# Substitutions in a minibinder against a transposase family protein

The target is a transposase family protein from Gammaproteobacteria, possibly a single domain of it.

Target sequence: MNQLHLYNRILNLTSPWSVSAVELNEANEHILVTVSFNKAAELCCPKCSQPSHLYDVRKRKWRHLDTCQFQTFIEADIPRVICSEHGVLTLQVPWADGSSHYSRMLENHIVSLAQSTSYLTVSKQVKLVVHR

Starting minibinder: GEKKRRAKRLAELFGALKKALKDFKKARKSGKGVKKAKKNAEKRALELIDFLNEHFKPDKDFAFFIMFIMEVVVLLLRS

Computed backbone of the complex, before any changes:
Amino acid sequence: MNQLHLYNRILNLTSPWSVSAVELNEANEHILVTVSFNKAAELCCPKCSQPSHLYDVRKRKWRHLDTCQFQTFIEADIPRVICSEHGVLTLQVPWADGSSHYSRMLENHIVSLAQSTSYLTVSKQVKLVVHR
Amino acid sequence: GEKKRRAKRLAELFGALKKALKDFKKARKSGKGVKKAKKNAEKRALELIDFLNEHFKPDKDFAFFIMFIMEVVVLLLRS
Repeated sequence: MNQLHLYNRILNLTSPWSVSAVELNEANEHILVTVSFNKAAELCCPKCSQPSHLYDVRKRKWRHLDTCQFQTFIEADIPRVICSEHGVLTLQVPWADGSSHYSRMLENHIVSLAQSTSYLTVSKQVKLVVHR
Repeated sequence: GEKKRRAKRLAELFGALKKALKDFKKARKSGKGVKKAKKNAEKRALELIDFLNEHFKPDKDFAFFIMFIMEVVVLLLRS
């Protein structure tokens, strides 16, 4: 599927991460990019890099850069590991920081817009929910 | 210098992608040459994203070019 390959390059993914689906929903004006983690990959603690056992997987969803009129989301099942020294930790993903619900590309784009325009204008451009 | 060569190459790749997008949209409307236009748009999008990933950090300028590449994805999903 050429769109999978292209999106894998857009997110600059390498093993153990790969795009497994890209889905267009015309009615809801959404695109969903599904990223998979290779289950055969070695799991390591994010803090100390020691080999760690799989604890569970948690589905997460991120808002990504808009595509034409479509809102675009990234979705993935993210491993949590259990480290003997650090307990249960969630693996980091290549496209987002920490507990953010936004991709790094989207966050960088919003920051760039905010540096050149007012905050209210930025919210309208990226359809963010502004308090009040 | 090297910065000038990268900027020139970026402009060439982006121009080629814009033309390929225009041609693909035109081909979809007419129904003529769709396969060829599709393959060319895919090729130009891959060339641009590979160049960006190799030479640029994912920063503010990166998002601008990515939006054009993502339009190819929409056209692929519809065709």

No experiment stands behind the structures or the binding outcomes described here; both are computed predictions.

1. The L46Q candidate is predicted to bind the target better than the starting design. In the binder's second helix, L46 rests against target H5, L6 and R9, whereas glutamine only grazes them. Elsewhere, binder D61 gains hydrogen bonds to target H109 and S112, while binder F62 and M67 lose their packing on target M105 and H109, respectively. The benefit may come from that rearrangement, since the local contacts do not explain it. This candidate becomes the template, the best design so far, on which further substitutions are made.

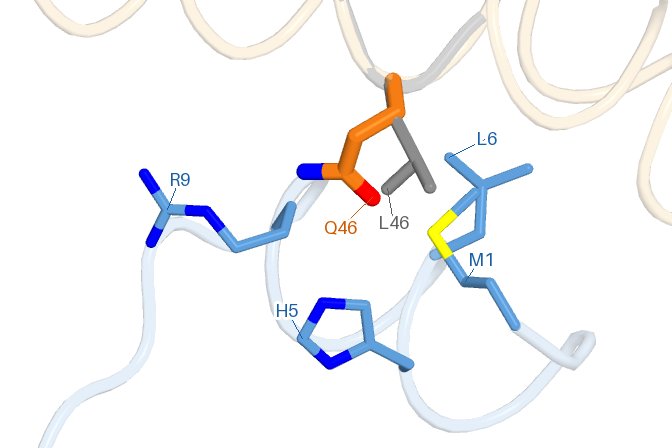
L46Q beside target H5, L6 and R9, with the old side chain in gray, the new one in orange and target residues in blue. Throughout, dashed lines are the polar contacts of just the one model drawn; the description keeps to bonds found in a majority of the models.

2. With V72Y, predicted affinity falls sharply. V72, in the binder's third helix, sits against target L6, and with tyrosine there the binder cannot be placed reliably. A large aromatic ring may simply not fit where the compact valine does. The template keeps V72.

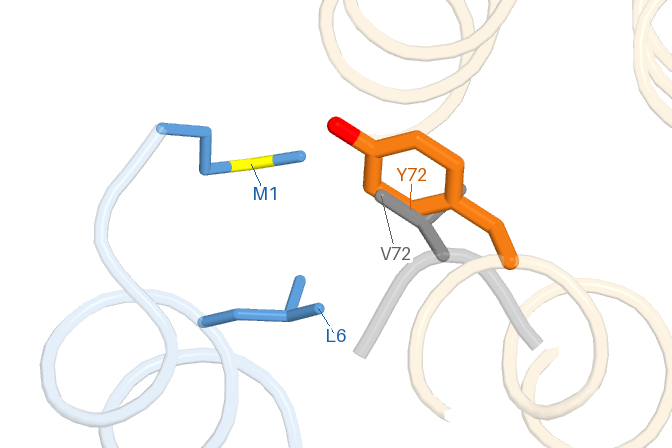
V72Y with target M1 and L6.

3. N53Y probably impairs binding, and the computed drop is large. In the second helix, N53 hydrogen bonds to the backbone of target R9 and leans on N12. Tyrosine still meets N12 but bonds to the backbone of target I10 instead. Binder Q46 gains a hydrogen bond to target H5, while binder P58 and D61 lose theirs to target N108 and H109. Making room for the longer side chain may unsettle the neighboring loop, and N53 stays.

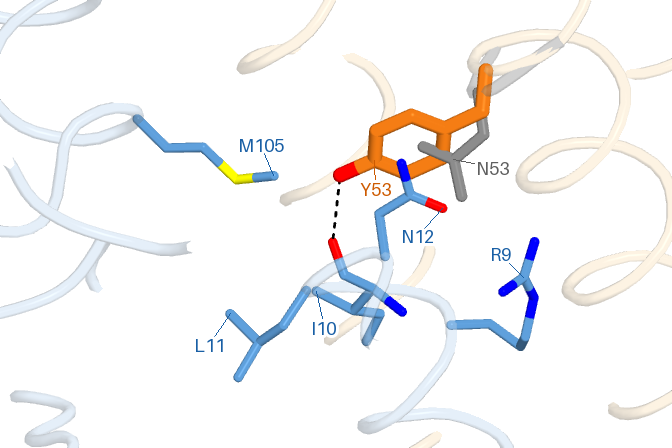
N53Y with target R9, I10 and N12.

4. In silico, E42R looks like a major downgrade. In the template, E42 of the second helix has no stable contact with the target, and arginine only brushes target N2. Binder D61 again loses its hold on target H109. Reversing the charge could disturb the binder's own lysine-rich helix, but the contacts leave the size of the loss unexplained. The substitution is dropped.

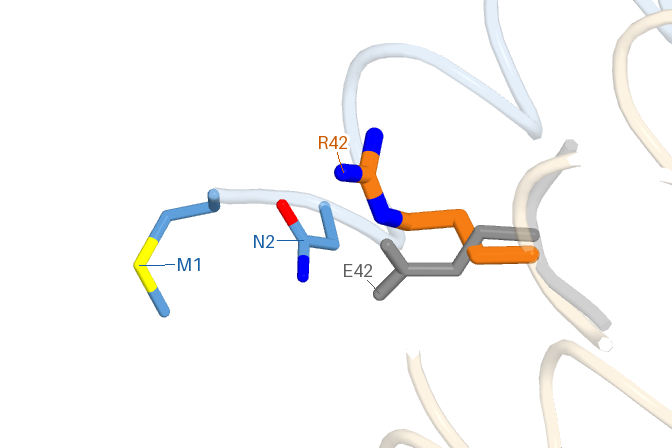
E42R near target M1 and N2.

5. The affinity prediction for A45E is steeply down. A45, also in the second helix, tucks its methyl group against target L6. Glutamate hydrogen bonds to target N2 instead, and the binder shifts. Some new contacts form, including binder I66 and M70 against target I10, but binder I49 leaves target R9 and I10, and the salt bridge from binder D50 to R9 breaks. A small nonpolar residue seems to keep this helix seated, and the template retains alanine.

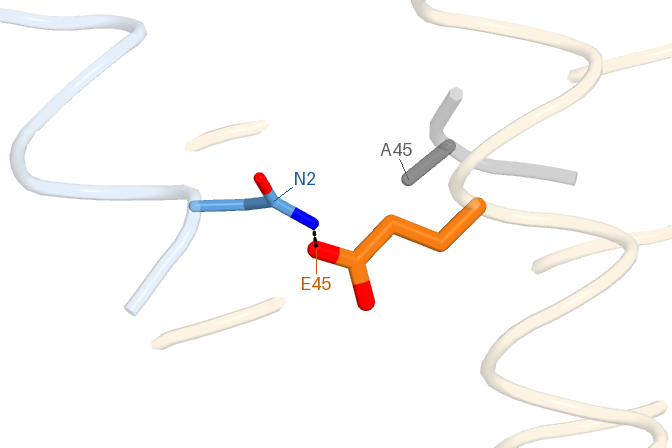
A45E beside target N2, with the old binder overlaid on the new pose.

6. The I66Q candidate performs far worse than the template in the prediction. I66, in the third helix, lies against target L65 and M105, both hydrophobic. The glutamine version yields no trustworthy arrangement of the complex. A likely reason is the cost of burying an amide among side chains that offer it little hydrogen bonding, so I66 remains.

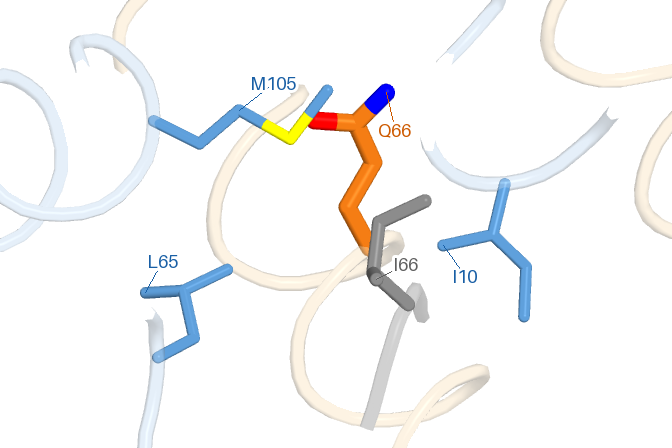
I66Q among target I10, L65 and M105.

7. As a result of D59G, modelled affinity decreases. This position lies in the loop between the second and third helices, and either residue makes only glancing contact with target N108. The losses appear at binder D61, which gives up its hydrogen bond to target H109 and its packing against H109 and S112. Glycine may make the loop too flexible to hold D61 in place. The template is unchanged.

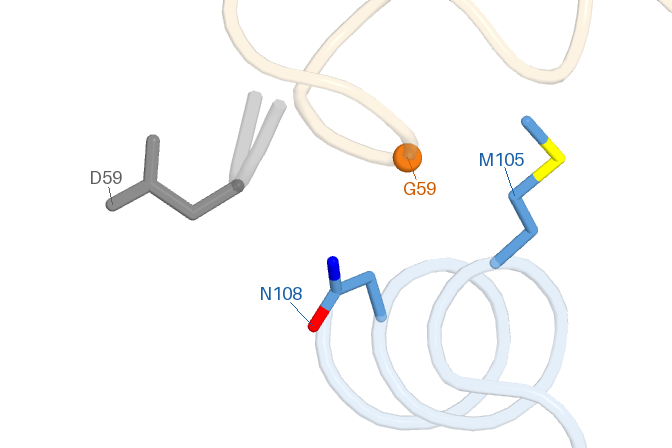
D59G near target M105 and N108, with the old binder overlaid on the new pose.

8. L77W is expected to impair binding severely. Near the end of the third helix, L77 nestles among target Q3, V22 and L24. With tryptophan, no dependable binding position emerges. Both residues are hydrophobic, so the bulk and rigid shape of the indole ring are the likelier problem. Leucine stays.

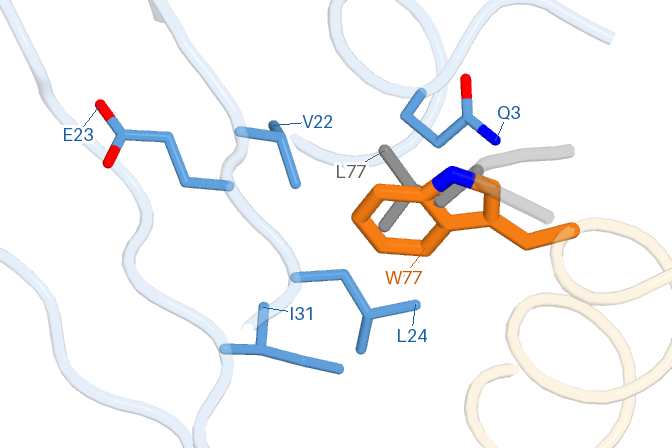
L77W with target Q3, V22, L24 and I31.

9. Computationally, I49L looks like a large step backward. Isoleucine and leucine both pack against target R9 and I10 from the second helix, and binder Q46 even gains a hydrogen bond to target H5. These contacts do not account for the result. Isoleucine branches closer to the backbone, which might give a better fit, and the template keeps it.

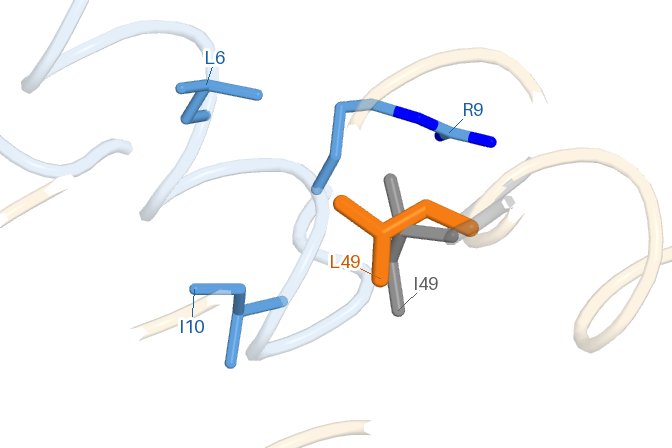
I49L with target L6, R9 and I10.

10. For R78K, predicted affinity is down. Binder R78 forms a salt bridge with target E26, while lysine settles against target L24 instead. The positive charge survives but the pairing does not, which suggests that arginine's longer reach and broad guanidinium group matter here. R78 is retained.

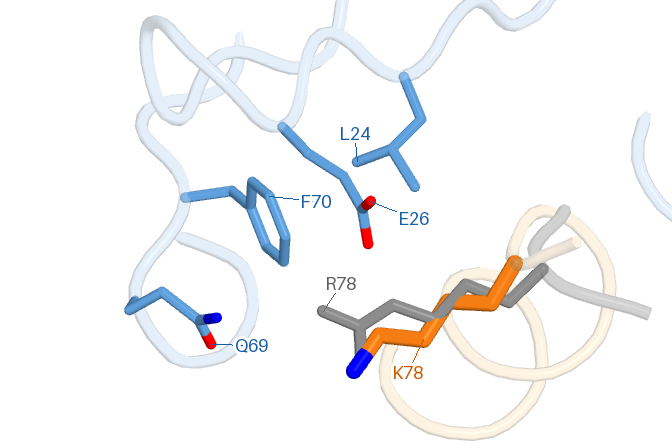
R78K with target L24, E26 and F70.

11. Against the target, the D61P candidate is predicted to perform worse than the template. From the binder's loop, D61 hydrogen bonds to target H109 and S112. Proline's side chain cannot do this and rests on target N108. Binder D59 picks up contact with target R104, but the backbone of binder P58 loses its hydrogen bond to N108. The new packing apparently fails to repay the lost polar contacts, and D61 stays.

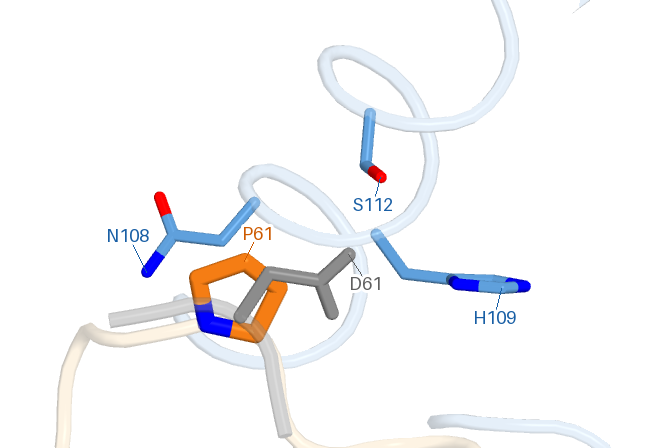
D61P with target N108, H109 and S112.

12. With R78N, computed affinity drops a long way, and the binder's placement becomes uncertain. Asparagine is short and neutral, so it cannot reproduce the salt bridge to target E26. Since lysine costs less at this position, length and positive charge may each contribute. The template again keeps arginine.

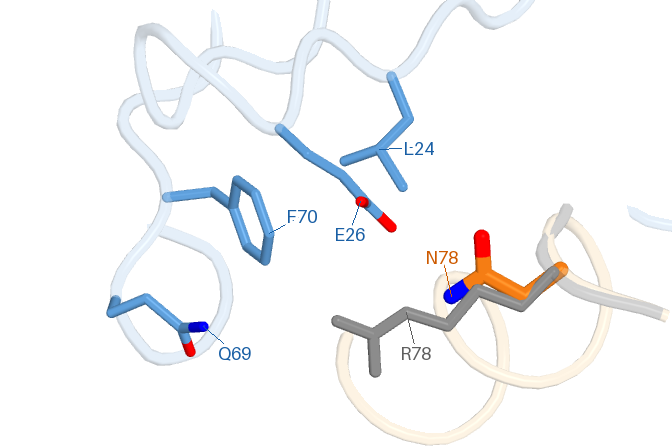
R78N with target L24, E26 and F70.

13. I69M probably does serious harm to binding, according to the prediction. I69 presses on target L6 and I10 from the third helix, and the methionine candidate has no convincing docked structure. Methionine is also nonpolar, but its flexible, unbranched chain may fill this space less well. It is not carried forward.

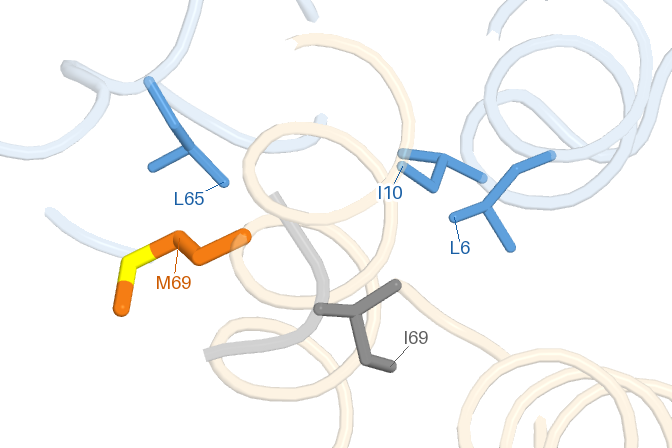
I69M with target L6, I10 and L65, the candidate overlaid on the earlier design's pose.

14. Checked in silico, V72W looks like a severe downgrade. It replaces the valine that touches target L6 and, as with tyrosine, leaves no reliable model of the complex. The matching failures strengthen the inference that this position lacks room for an aromatic ring. V72 remains.

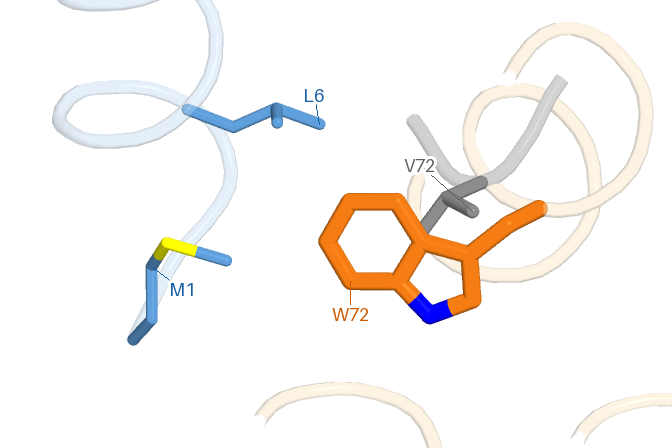
V72W with target M1 and L6.

15. V74A sends predicted affinity sharply down. In the third helix, V74 contacts target T67 and F70, and trimming it to alanine leaves the binding mode unresolved. A lone methyl group is presumably too short to cover this patch of the target. The template keeps valine.

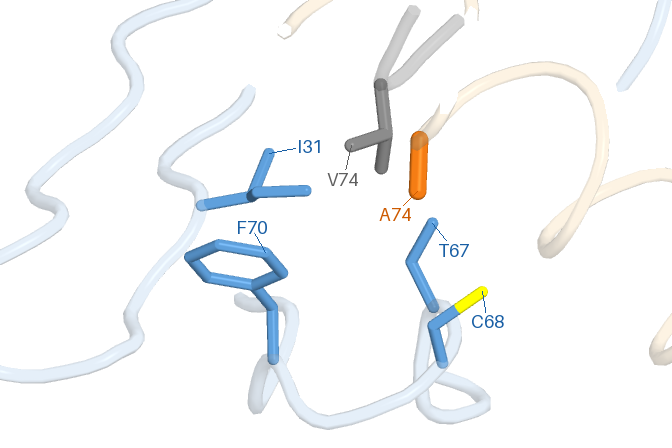
V74A with target I31, T67, C68 and F70.

16. The M70Q candidate is predicted to outperform the template. M70, in the middle of the third helix, lies against target L65 and T67. Glutamine hydrogen bonds to target Y7, H64 and T67 and to the backbone of L65 and D66, while packing against Y7 and T67. Binder M67 also gains contact with target L65. An amide can both donate and accept hydrogen bonds, so it plausibly satisfies polar groups that methionine merely covers. The gain comes even though binder P58 and D61 lose their bonds to target N108 and H109, so those bonds alone are unlikely to explain the earlier setbacks. The template is now L46Q+M70Q.

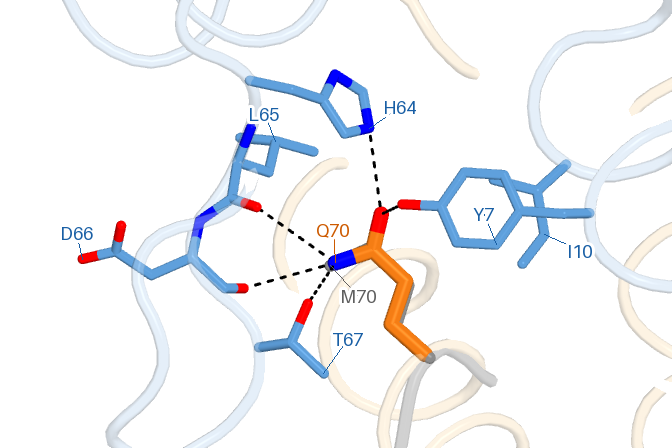
M70Q with target Y7, H64, L65, D66 and T67.

17. As a result of Q70L, expected affinity decreases. Leucine fits against target Y7, I10 and T67 but cannot make glutamine's hydrogen bonds, and binder M67 leaves target L65. New contacts from binder Q46, I69 and V74 to target H5, L6 and T67, respectively, do not make up the difference. With both methionine and leucine trailing glutamine, the polar network looks like the valuable feature. Q70 stays.

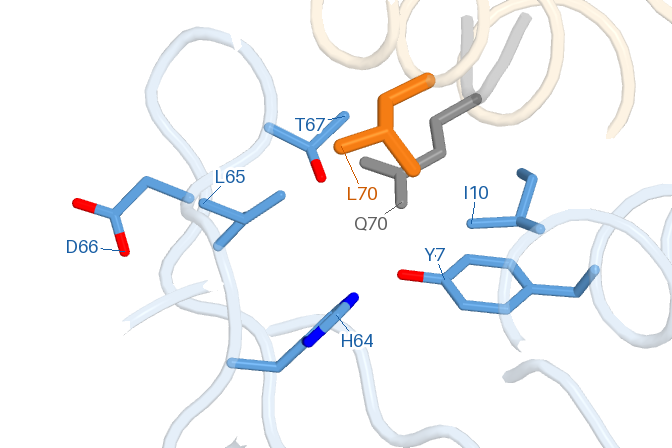
Q70L with target Y7, I10, H64, L65 and T67.

18. V74L is predicted to improve binding. In this template, valine reaches only target F70, whereas leucine spans target L24, T67, C68 and F70. Binder I69 also gains packing against target L6, and binder R78 against F70. Taken with the alanine result, this suggests a largely nonpolar hollow that the longer side chain fills more completely. The template becomes L46Q+M70Q+V74L.

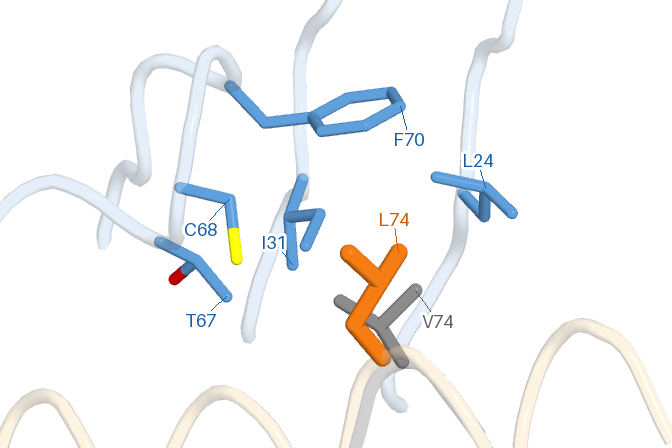
V74L with target L24, T67, C68 and F70.

19. In silico, Q46L looks like a wash. Restoring the original leucine brings back packing against target H5, L6 and R9, which glutamine only skims, yet predicted binding is about the same. Glutamine's earlier advantage therefore seems to depend on the rest of the binder. The template keeps Q46.

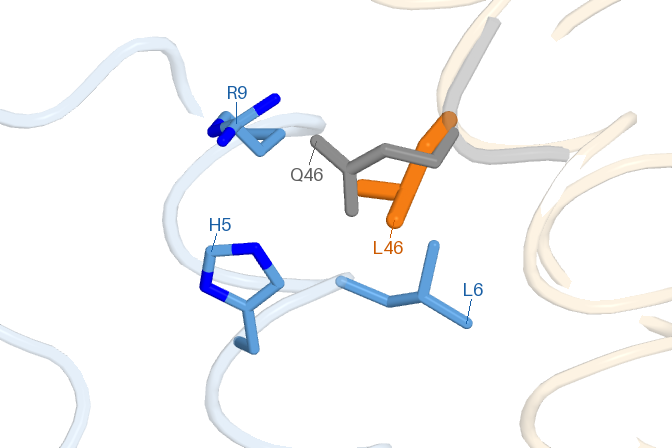
Q46L with target H5, L6 and R9.

The best design overall is candidate 18, carrying L46Q+M70Q+V74L. It is predicted to bind far better than the starting design, and its interface is modelled with confidence.

Final minibinder: GEKKRRAKRLAELFGALKKALKDFKKARKSGKGVKKAKKNAEKRAQELIDFLNEHFKPDKDFAFFIMFIQEVVLLLLRS

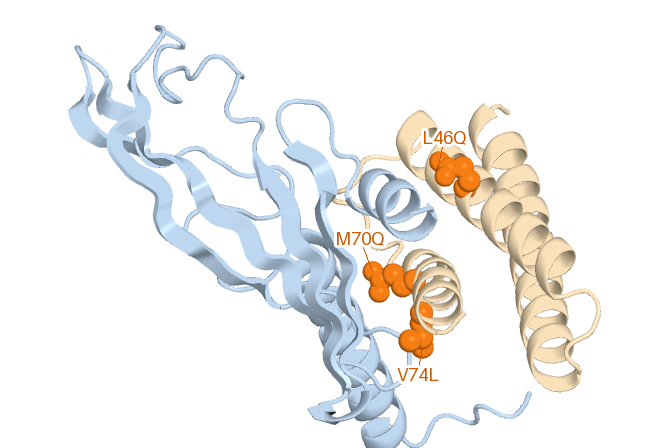
The whole final complex, with the target in pale blue, the binder in pale orange and the side chains that differ from the start as orange spheres.

Against this target, the predictions favor a third helix with closely fitted aliphatic side chains around a polar center. That center is binder Q70, whose amide bonds to target Y7 and the loop from H64 to T67. Around it, binder I66 meets target L65, I69 and V72 meet target L6, L74 covers the patch around target F70, and L77 lies against target V22 and L24. At the end of the helix, arginine is preferred at position 78, where it pairs with target E26.

In the second helix, the predictions favor a small A45 against target L6, isoleucine at 49 against target R9 and I10, and N53 bonded to the backbone of R9. Binder D50 adds a salt bridge to R9, though no candidate tests it directly. Binder E42, D59 and D61 are each preferred to the one replacement tried, while position 46 accepts glutamine or leucine in the final design.

The changes to avoid, by these predictions, are large aromatics at binder positions 53, 72 and 77, glutamate at 45, glutamine at 66, alanine at 74, a charge reversal at 42, and glycine or proline in place of the loop aspartates at 59 and 61, respectively. Even the mild-looking I49L, I69M and R78K lose predicted affinity, so shape appears to matter as well as chemical class. Added polarity is favored where the target offers a network of hydrogen-bond partners, and added bulk only where there seems to be space to fill.